Designing an antibody against a ferredoxin surface

This site asks a binder to cover aromatic and aliphatic side chains while also satisfying the charges and exposed backbone groups beside them. It belongs to a 4Fe-4S ferredoxin-type domain-containing protein from Chloroflexota, and the binder is an antibody Fv. All structures and binding effects here are computed, not measured.

Target sequence: MENTLRSERKATEPSRIVFNRDRCKGCSYCVYFCAKEVLEMSEETNQKGYLLPKVADESKCSGCRLCEAICPDFALRVISANADEEE

Starting design: VH: QVQLVQSGAEVKKPGSSVKVSCKASGGSFRNAVISWVRQAPGQGLEWMGGIIPMSDSANYAQKFQGRVTITADESTSTAYMELSSLRSEDTAVYYCARLDLTYDDDDGSPRMSGAIWGQGTTVTVSS VL: QSALTQPASVSASPGQSITISCTGTSSDVGRLYLVSWYQQHPGKAPKLLIFDDSKRPSGVSHRFSGSKSGNTASLTISGLQAEDEADYYCSSLARGAREVFGTGTKVTVL

Folding the sequences together gives this model.
Amino acid sequence: MENTLRSERKATEPSRIVFNRDRCKGCSYCVYFCAKEVLEMSEETNQKGYLLPKVADESKCSGCRLCEAICPDFALRVISANADEEE
Amino acid sequence: QVQLVQSGAEVKKPGSSVKVSCKASGGSFRNAVISWVRQAPGQGLEWMGGIIPMSDSANYAQKFQGRVTITADESTSTAYMELSSLRSEDTAVYYCARLDLTYDDDDGSPRMSGAIWGQGTTVTVSS
Amino acid sequence: QSALTQPASVSASPGQSITISCTGTSSDVGRLYLVSWYQQHPGKAPKLLIFDDSKRPSGVSHRFSGSKSGNTASLTISGLQAEDEADYYCSSLARGAREVFGTGTKVTVL
């Protein structure tokens, strides 16, 4: 069956990862243990001198929330773009 | 107090598949990283792939891509590694290893104290 | 992809110190990678000695220390003892929990 059964599908926005820069102490575990490789370490530091992670490719985020669960500093959250309006 | 217990030794014919289990006890299985590493006789350690149960995602070394499947079952705290199209050079000891993220109670710095290895599973591929 | 390069063997007398190097051949061992070190006695599973480049798990002797500079990681064993005779492997952890092991070093205590 070719793709003519549905000519278009509504794109689902990826989950977003939001950082509280002042809480992060740069352990880097959110980067290493993201199986989808959404995050990478940046060259930027916060005011206390800790090296910060950044989003490398947000479109790869599956929304699993592992990075949120393992962060010892509670320095990030995973926000689903559309999940707040659905159950 | 994490422990990993693997399934028993297997003798397989070329062209068949093997599925090795790795049952974890202690610690949070959902947050763990379960890696599979093999060691052929007289050879070094070779990473095959790994899975993070919470993300339900596995990554594989390029050498094994297409022949290996790694899965996890959270209800039984068990990871599995299946290697297909076996050849004689797949004769090895297959290890699972678990990396648990923990943090120092004094300063909150990360510790990886749960880098625990299973006992190994010998897979022999012969005619 | 490519195994990390380690010396094939190192030997020393009891009480001496040795250092084992670990260098990427096609990968960077630098700031974007976390290095671990493992000890393996014959017929046994590997045992973690060092993680996060330089940290020791509980129960690992302070005689083992790890460091990293540039693209080279090092394991130092001080006060060498007979039971330190074993194979030693480094590993490099990258994004996505991907891991590469070193070629391994046999340590002989003379």

Binder residues are marked VH or VL, and unmarked residues belong to the target. Numbering is sequential along each chain and follows no antibody scheme. Each mutant is built on and compared with the working design, the best so far.

VH P110, in CDR-H3, rests against target C27 and Y29. Is VH P110V deleterious to binding?

Prediction: Yes, severely. The mutant has no reliable modelled placement on the target. Proline restrains the backbone, and a β-branched valine may favor a loop shape that fits poorly.

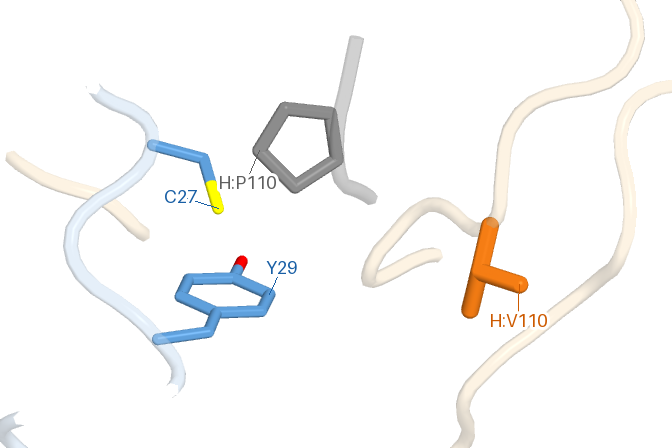
VH P110V is laid onto the earlier pose beside C27 and Y29, with the old side chain gray, the new one orange and target residues blue. These views use one predicted model apiece and draw its polar contacts as dashes; the text follows the consensus of the predictions, so the two can differ.

VH S57 in CDR-H2 grazes A35 and K36, while VL R31 in CDR-L1 brushes Y32, E43 and L51. Claim: VH S57I with VL R31V makes a better binder. Agree or disagree?

Prediction: Disagree; it is expected to bind far worse, and no dependable complex emerges. Both changes put hydrophobic groups near charged target residues, which may be unfavorable, but their effects cannot be separated.

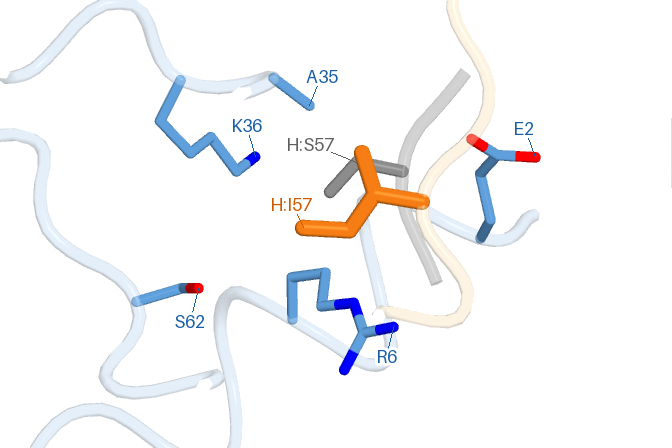
VH S57I is shown with target residues including A35 and K36.

In CDR-H3, VH L101 contacts Y29, F33 and I70, and VH P110 meets C27 and Y29. True or false: VH L101Y with VH P110Q would cost some binding.

Prediction: True, modelled binding is lost. The tyrosine keeps leucine's partners, while the glutamine lies against P72 and forms a backbone hydrogen bond with it. Packing on Y32 increases, but hydrogen bonds from VH Y103 to I70 and from VL L32 to Y32 disappear, perhaps outweighing the gains.

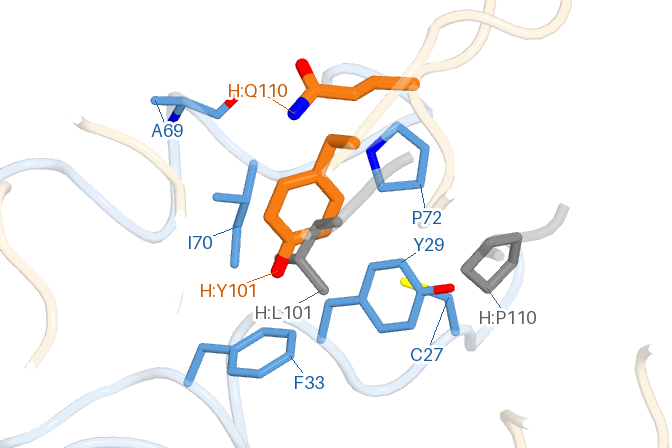
VH L101Y and VH P110Q appear with C27, Y29, F33, I70 and P72.

VH N59 in CDR-H2 hydrogen-bonds to the A35 backbone, and VL G96 in CDR-L3 pairs backbone to backbone with Y32. Should VH N59K with VL G96D go into affinity maturation?

Prediction: No; the pair seems to undermine predicted binding badly, leaving no trustworthy pose. Lysine may be too long to reproduce asparagine's bond, or aspartate may crowd a turn suited to glycine.

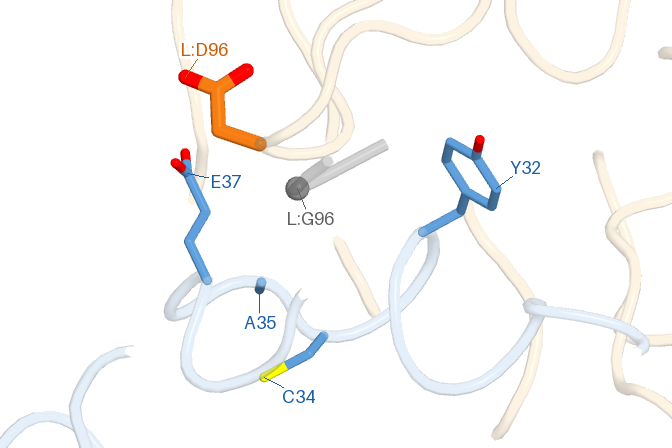
VL G96D is laid onto the earlier pose near Y32, C34, A35 and E37.

VL R31N replaces the arginine skimming Y32, E43 and L51, and VL G96L replaces the glycine bonded to Y32. Does this double mutant hold the target as well as before?

Prediction: No, its computed hold is far weaker, and its position is uncertain. A side chain at VL 96 may obstruct the close backbone approach, although neither glycine replacement is tested alone.

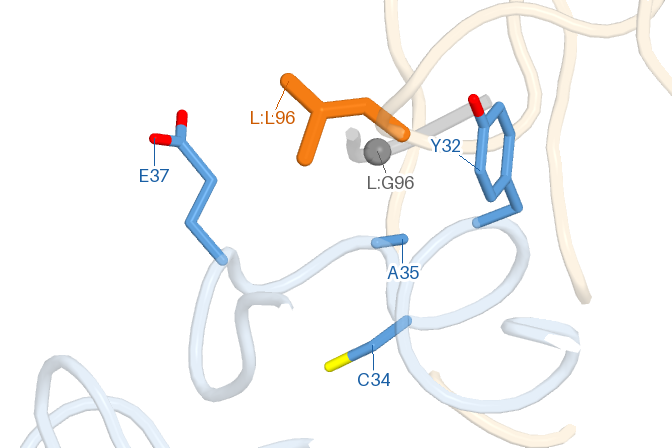
VL G96L is shown with Y32, C34, A35 and E37.

VH S57 only just reaches A35 and K36, and VH P110 lies against C27 and Y29. Is VH S57T with VH P110Y deleterious to binding?

Prediction: No; it is predicted to be advantageous, and both changes enter the working design. Threonine packs against A35 and hydrogen-bonds to K36, while tyrosine contacts A69 and I70. The binder shifts, bringing VH V33 and VH L99 onto Y32 and VL Y33 onto M41, while giving up contacts with C64, R65 and Y29. Threonine adds a methyl while retaining a hydroxyl, and tyrosine offers a broad ring to a nonpolar patch, so either could contribute.

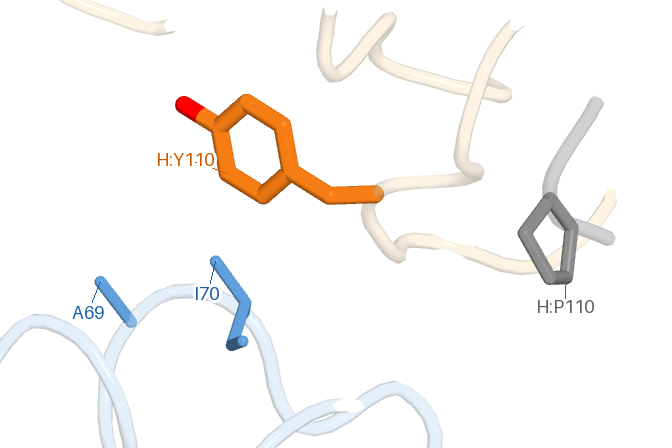
VH P110Y is shown beside A69 and I70, with the old binder laid onto the new pose.

VH L99 in CDR-H3 now touches Y32, and VL R98 in CDR-L3 forms a salt bridge with E37. Claim: VH L99V with VL R98Y binds better than the working design. Agree or disagree?

Prediction: Disagree; it is modelled to bind worse. The shorter valine makes no steady contact, the tyrosine scarcely reaches E37, and the pose moves. Losing either the charge pair or leucine's reach could explain this.

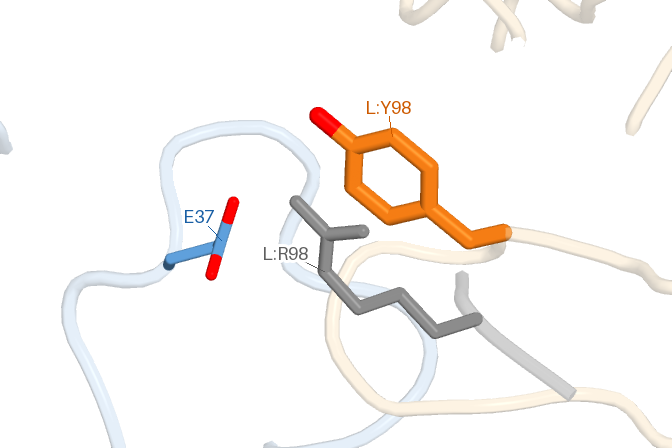
VL R98Y is shown next to E37.

VL A94 in CDR-L3 makes only glancing contact with Y32. True or false: VL A94S would cost some binding.

Prediction: True, much of the predicted binding is lost. Serine touches Y32 just as lightly, but the binder shifts. Some VL contacts form, while VH V33 and VH L99 leave Y32 and VL Y33 leaves M41. The hydroxyl may disturb the loop; the residue's own target contacts do not explain the loss.

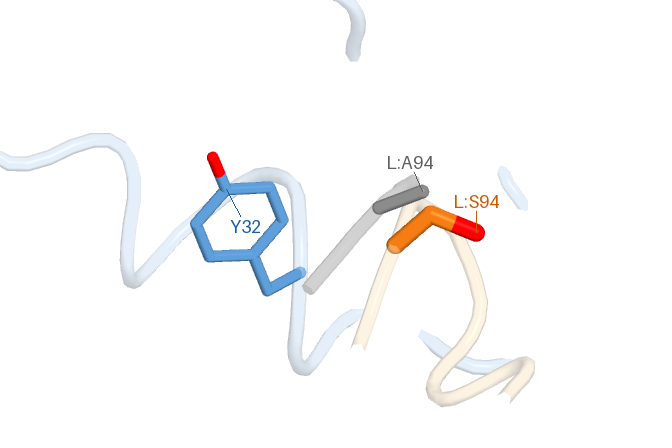
VL A94S is shown next to Y32.

VH L101 sits against F33 and I70, while VL R98 pairs with E37. Should VH L101I with VL R98I go into affinity maturation?

Prediction: No; computed binding falls sharply, with no credible docked arrangement. Isoleucine cannot make the salt bridge, and its branch near the backbone may also fit poorly at VH 101.

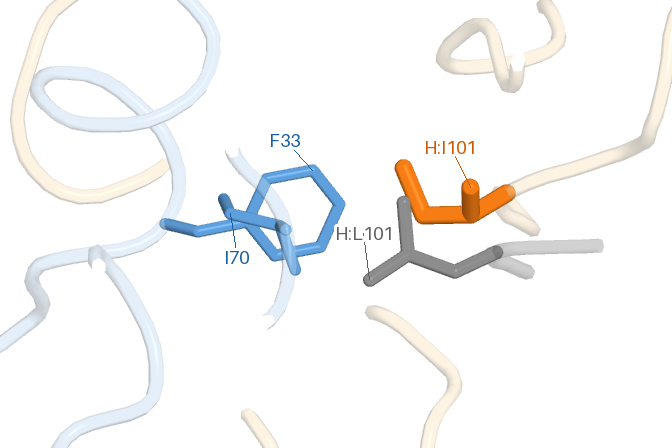
VH L101I is laid onto the earlier pose beside F33 and I70.

VH M112 in CDR-H3 contacts Y29 and F33. VL R95 in CDR-L3 lies along V31, E37 and E40 and hydrogen-bonds to the backbones of E37 and L39. Does the mutant with VH M112F and VL R95F hold on as well as before?

Prediction: No, it is expected to hold far less well. VH F112 keeps methionine's partners, but VL F95 retains only V31, and VH V33 leaves Y32. The missing arginine hydrogen bonds are a likely cause, though extra bulk at VH 112 may also matter.

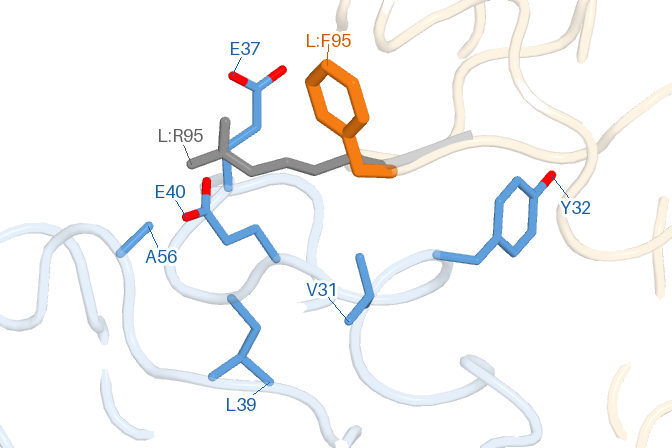
VL R95F appears with target residues including V31, E37, L39 and E40.

VL L34 in CDR-L1 leans on S28 and Y29. Is VL L34I deleterious to binding?

Prediction: No; it is computed to be advantageous and joins the working design. Isoleucine keeps only the Y29 contact, and VH L99 moves from Y32 to F33. The altered branching may let the aromatic patch settle better, but the contacts give no clear explanation.

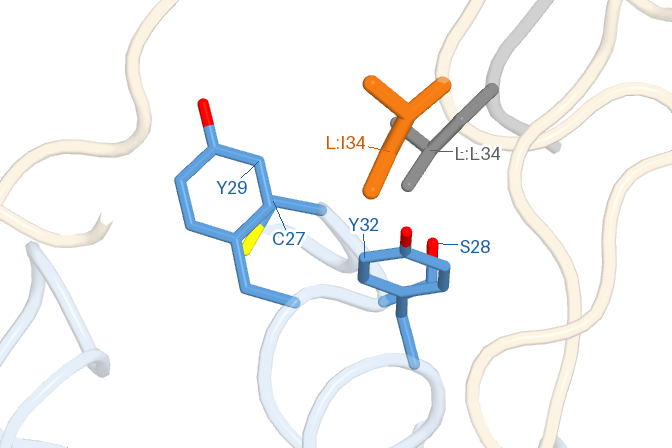
VL L34I is shown with C27, S28, Y29 and Y32.

VL A94 still just brushes Y32. Claim: the VL A94G mutant is a better binder than the working design. Agree or disagree?

Prediction: Disagree; predicted binding is worse. Glycine grazes V31 and Y32, and VL R95 even gains a salt bridge to E40. Since serine also fares poorly, alanine may support the loop's shape, being less flexible than glycine and less polar than serine.

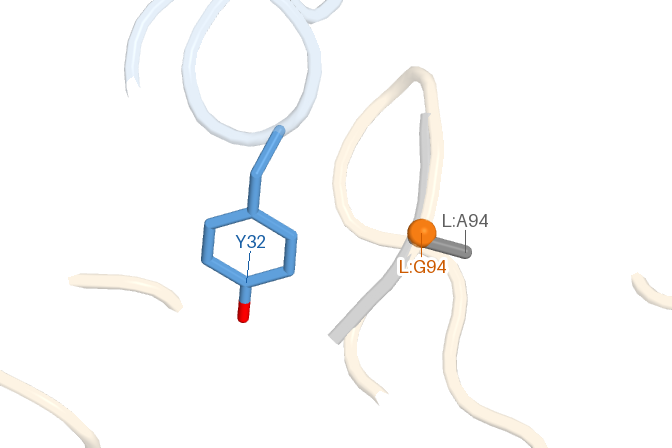
VL A94G is shown next to Y32.

VH L101 continues to rest on F33 and I70. True or false: VH L101F would cost some binding.

Prediction: True, and the modelled loss is large. The ring contacts Y29, Y32 and F33, and CDR-H3 gains other contacts with Y29 and P72. However, VH T57 loses its bond to K36, VH L99 leaves F33, and VH Y110 no longer packs against A69. Accommodating the ring probably displaces useful neighbors.

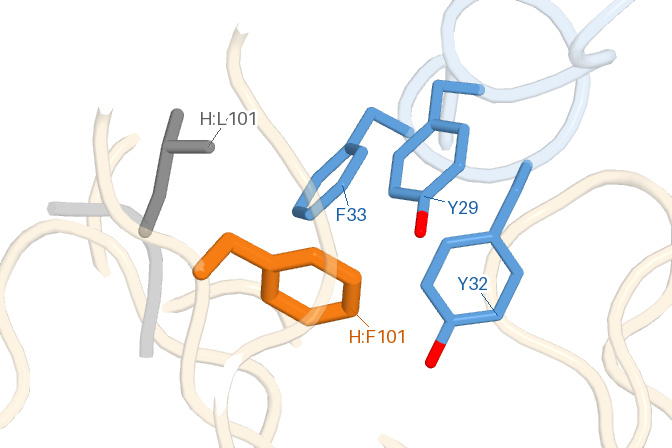
VH L101F is shown with Y29, Y32 and F33, with the old binder laid onto the new pose.

VH M54 in CDR-H2 touches L66, and VL R95 bonds to the E37 and L39 backbones while contacting V31 and E40. Should VH M54N with VL R95S go into affinity maturation?

Prediction: No; expected binding drops steeply, and the complex cannot be placed with confidence. Serine is probably too short to replace arginine's bonds, and polar asparagine may be a poor partner for L66.

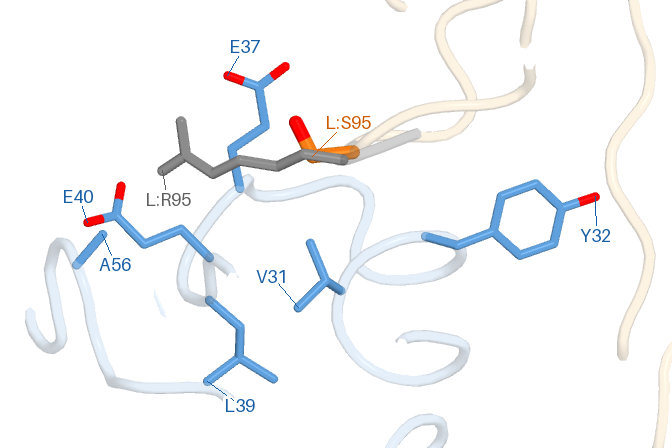
VL R95S appears with target residues including V31, E37, L39 and E40.

VH S109 in CDR-H3 contacts F74, and VL A97 in CDR-L3 shares a backbone hydrogen bond with Y32. Does the mutant with VH S109R and VL A97L hold on as well as before?

Prediction: Yes, and its predicted hold is even better, so both changes are kept. Arginine spans A69 and F74, while leucine preserves the backbone bond and adds packing against F33 and A35. VH L99 regains Y32, although VH I52 leaves F33 and A35 and VH Y110 leaves I70. Both longer side chains plausibly cover more nonpolar surface, and neither can take sole credit.

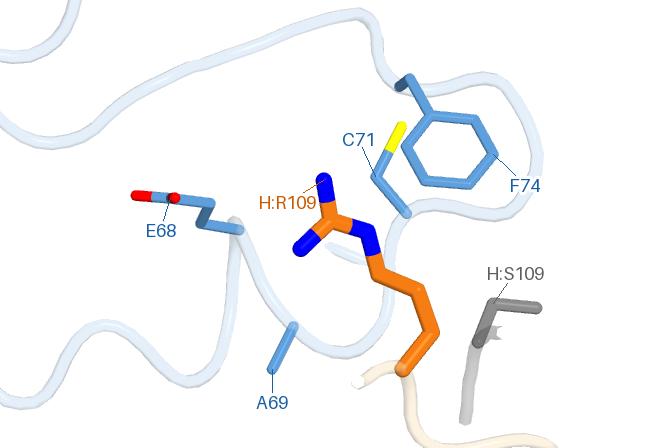
VH S109R is shown with E68, A69, C71 and F74.

VH T57 contacts A35 and hydrogen-bonds to K36, while VH Y110 rests on A69 and bonds to it backbone to backbone. Is VH T57V with VH Y110A deleterious to binding?

Prediction: Yes, it is computed to be strongly deleterious, with no reliable pose. Valine mimics threonine's shape without its hydroxyl, and alanine lacks tyrosine's ring; either loss may be responsible.

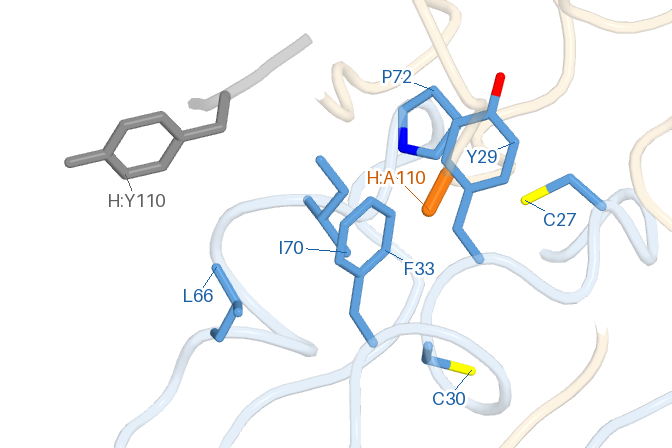
VH Y110A is laid onto the earlier pose near target residues including Y29, F33, I70 and P72.

The best design overall carries VH S57T, VH S109R, VH P110Y, VL L34I and VL A97L. It is predicted to bind far better than the starting design, and its interface is modelled with confidence.

Final design: VH: QVQLVQSGAEVKKPGSSVKVSCKASGGSFRNAVISWVRQAPGQGLEWMGGIIPMSDTANYAQKFQGRVTITADESTSTAYMELSSLRSEDTAVYYCARLDLTYDDDDGRYRMSGAIWGQGTTVTVSS VL: QSALTQPASVSASPGQSITISCTGTSSDVGRLYIVSWYQQHPGKAPKLLIFDDSKRPSGVSHRFSGSKSGNTASLTISGLQAEDEADYYCSSLARGLREVFGTGTKVTVL

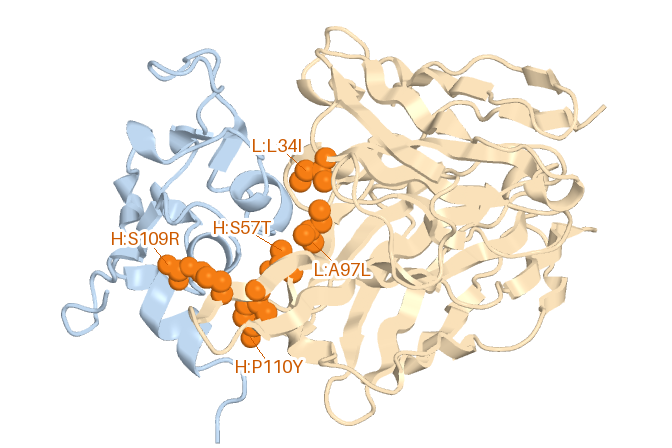
The final complex shows the target in pale blue, the binder in pale orange and side chains that differ from the start as orange spheres.

The predictions favor covering the target's aromatic Y29, Y32 and F33 with nonaromatic, hydrophobic side chains: VH V33, VH L99, VH L101, VH M112, VL I34, VL L93 and VL L97. Beside this core, they favor large residues, VH R109 and VH Y110, over the patch around A69 and F74, although each arrives with a second change.

At the polar rim, the favored design keeps VL R95 for the E37 and L39 backbones, VL R98 for the E37 charge, VH T57 for K36, VH N59 for the A35 backbone and VL D52 for Y29. It also keeps the small VL A94 and VL G96, which probably shape CDR-L3.

Single changes argue most directly against phenylalanine at VH 101, valine at VH 110, and serine or glycine at VL 94. Paired changes suggest, less firmly, that predicted binding suffers on removing either CDR-L3 arginine, dropping the hydroxyl at VH 57 or adding a side chain at VL 96.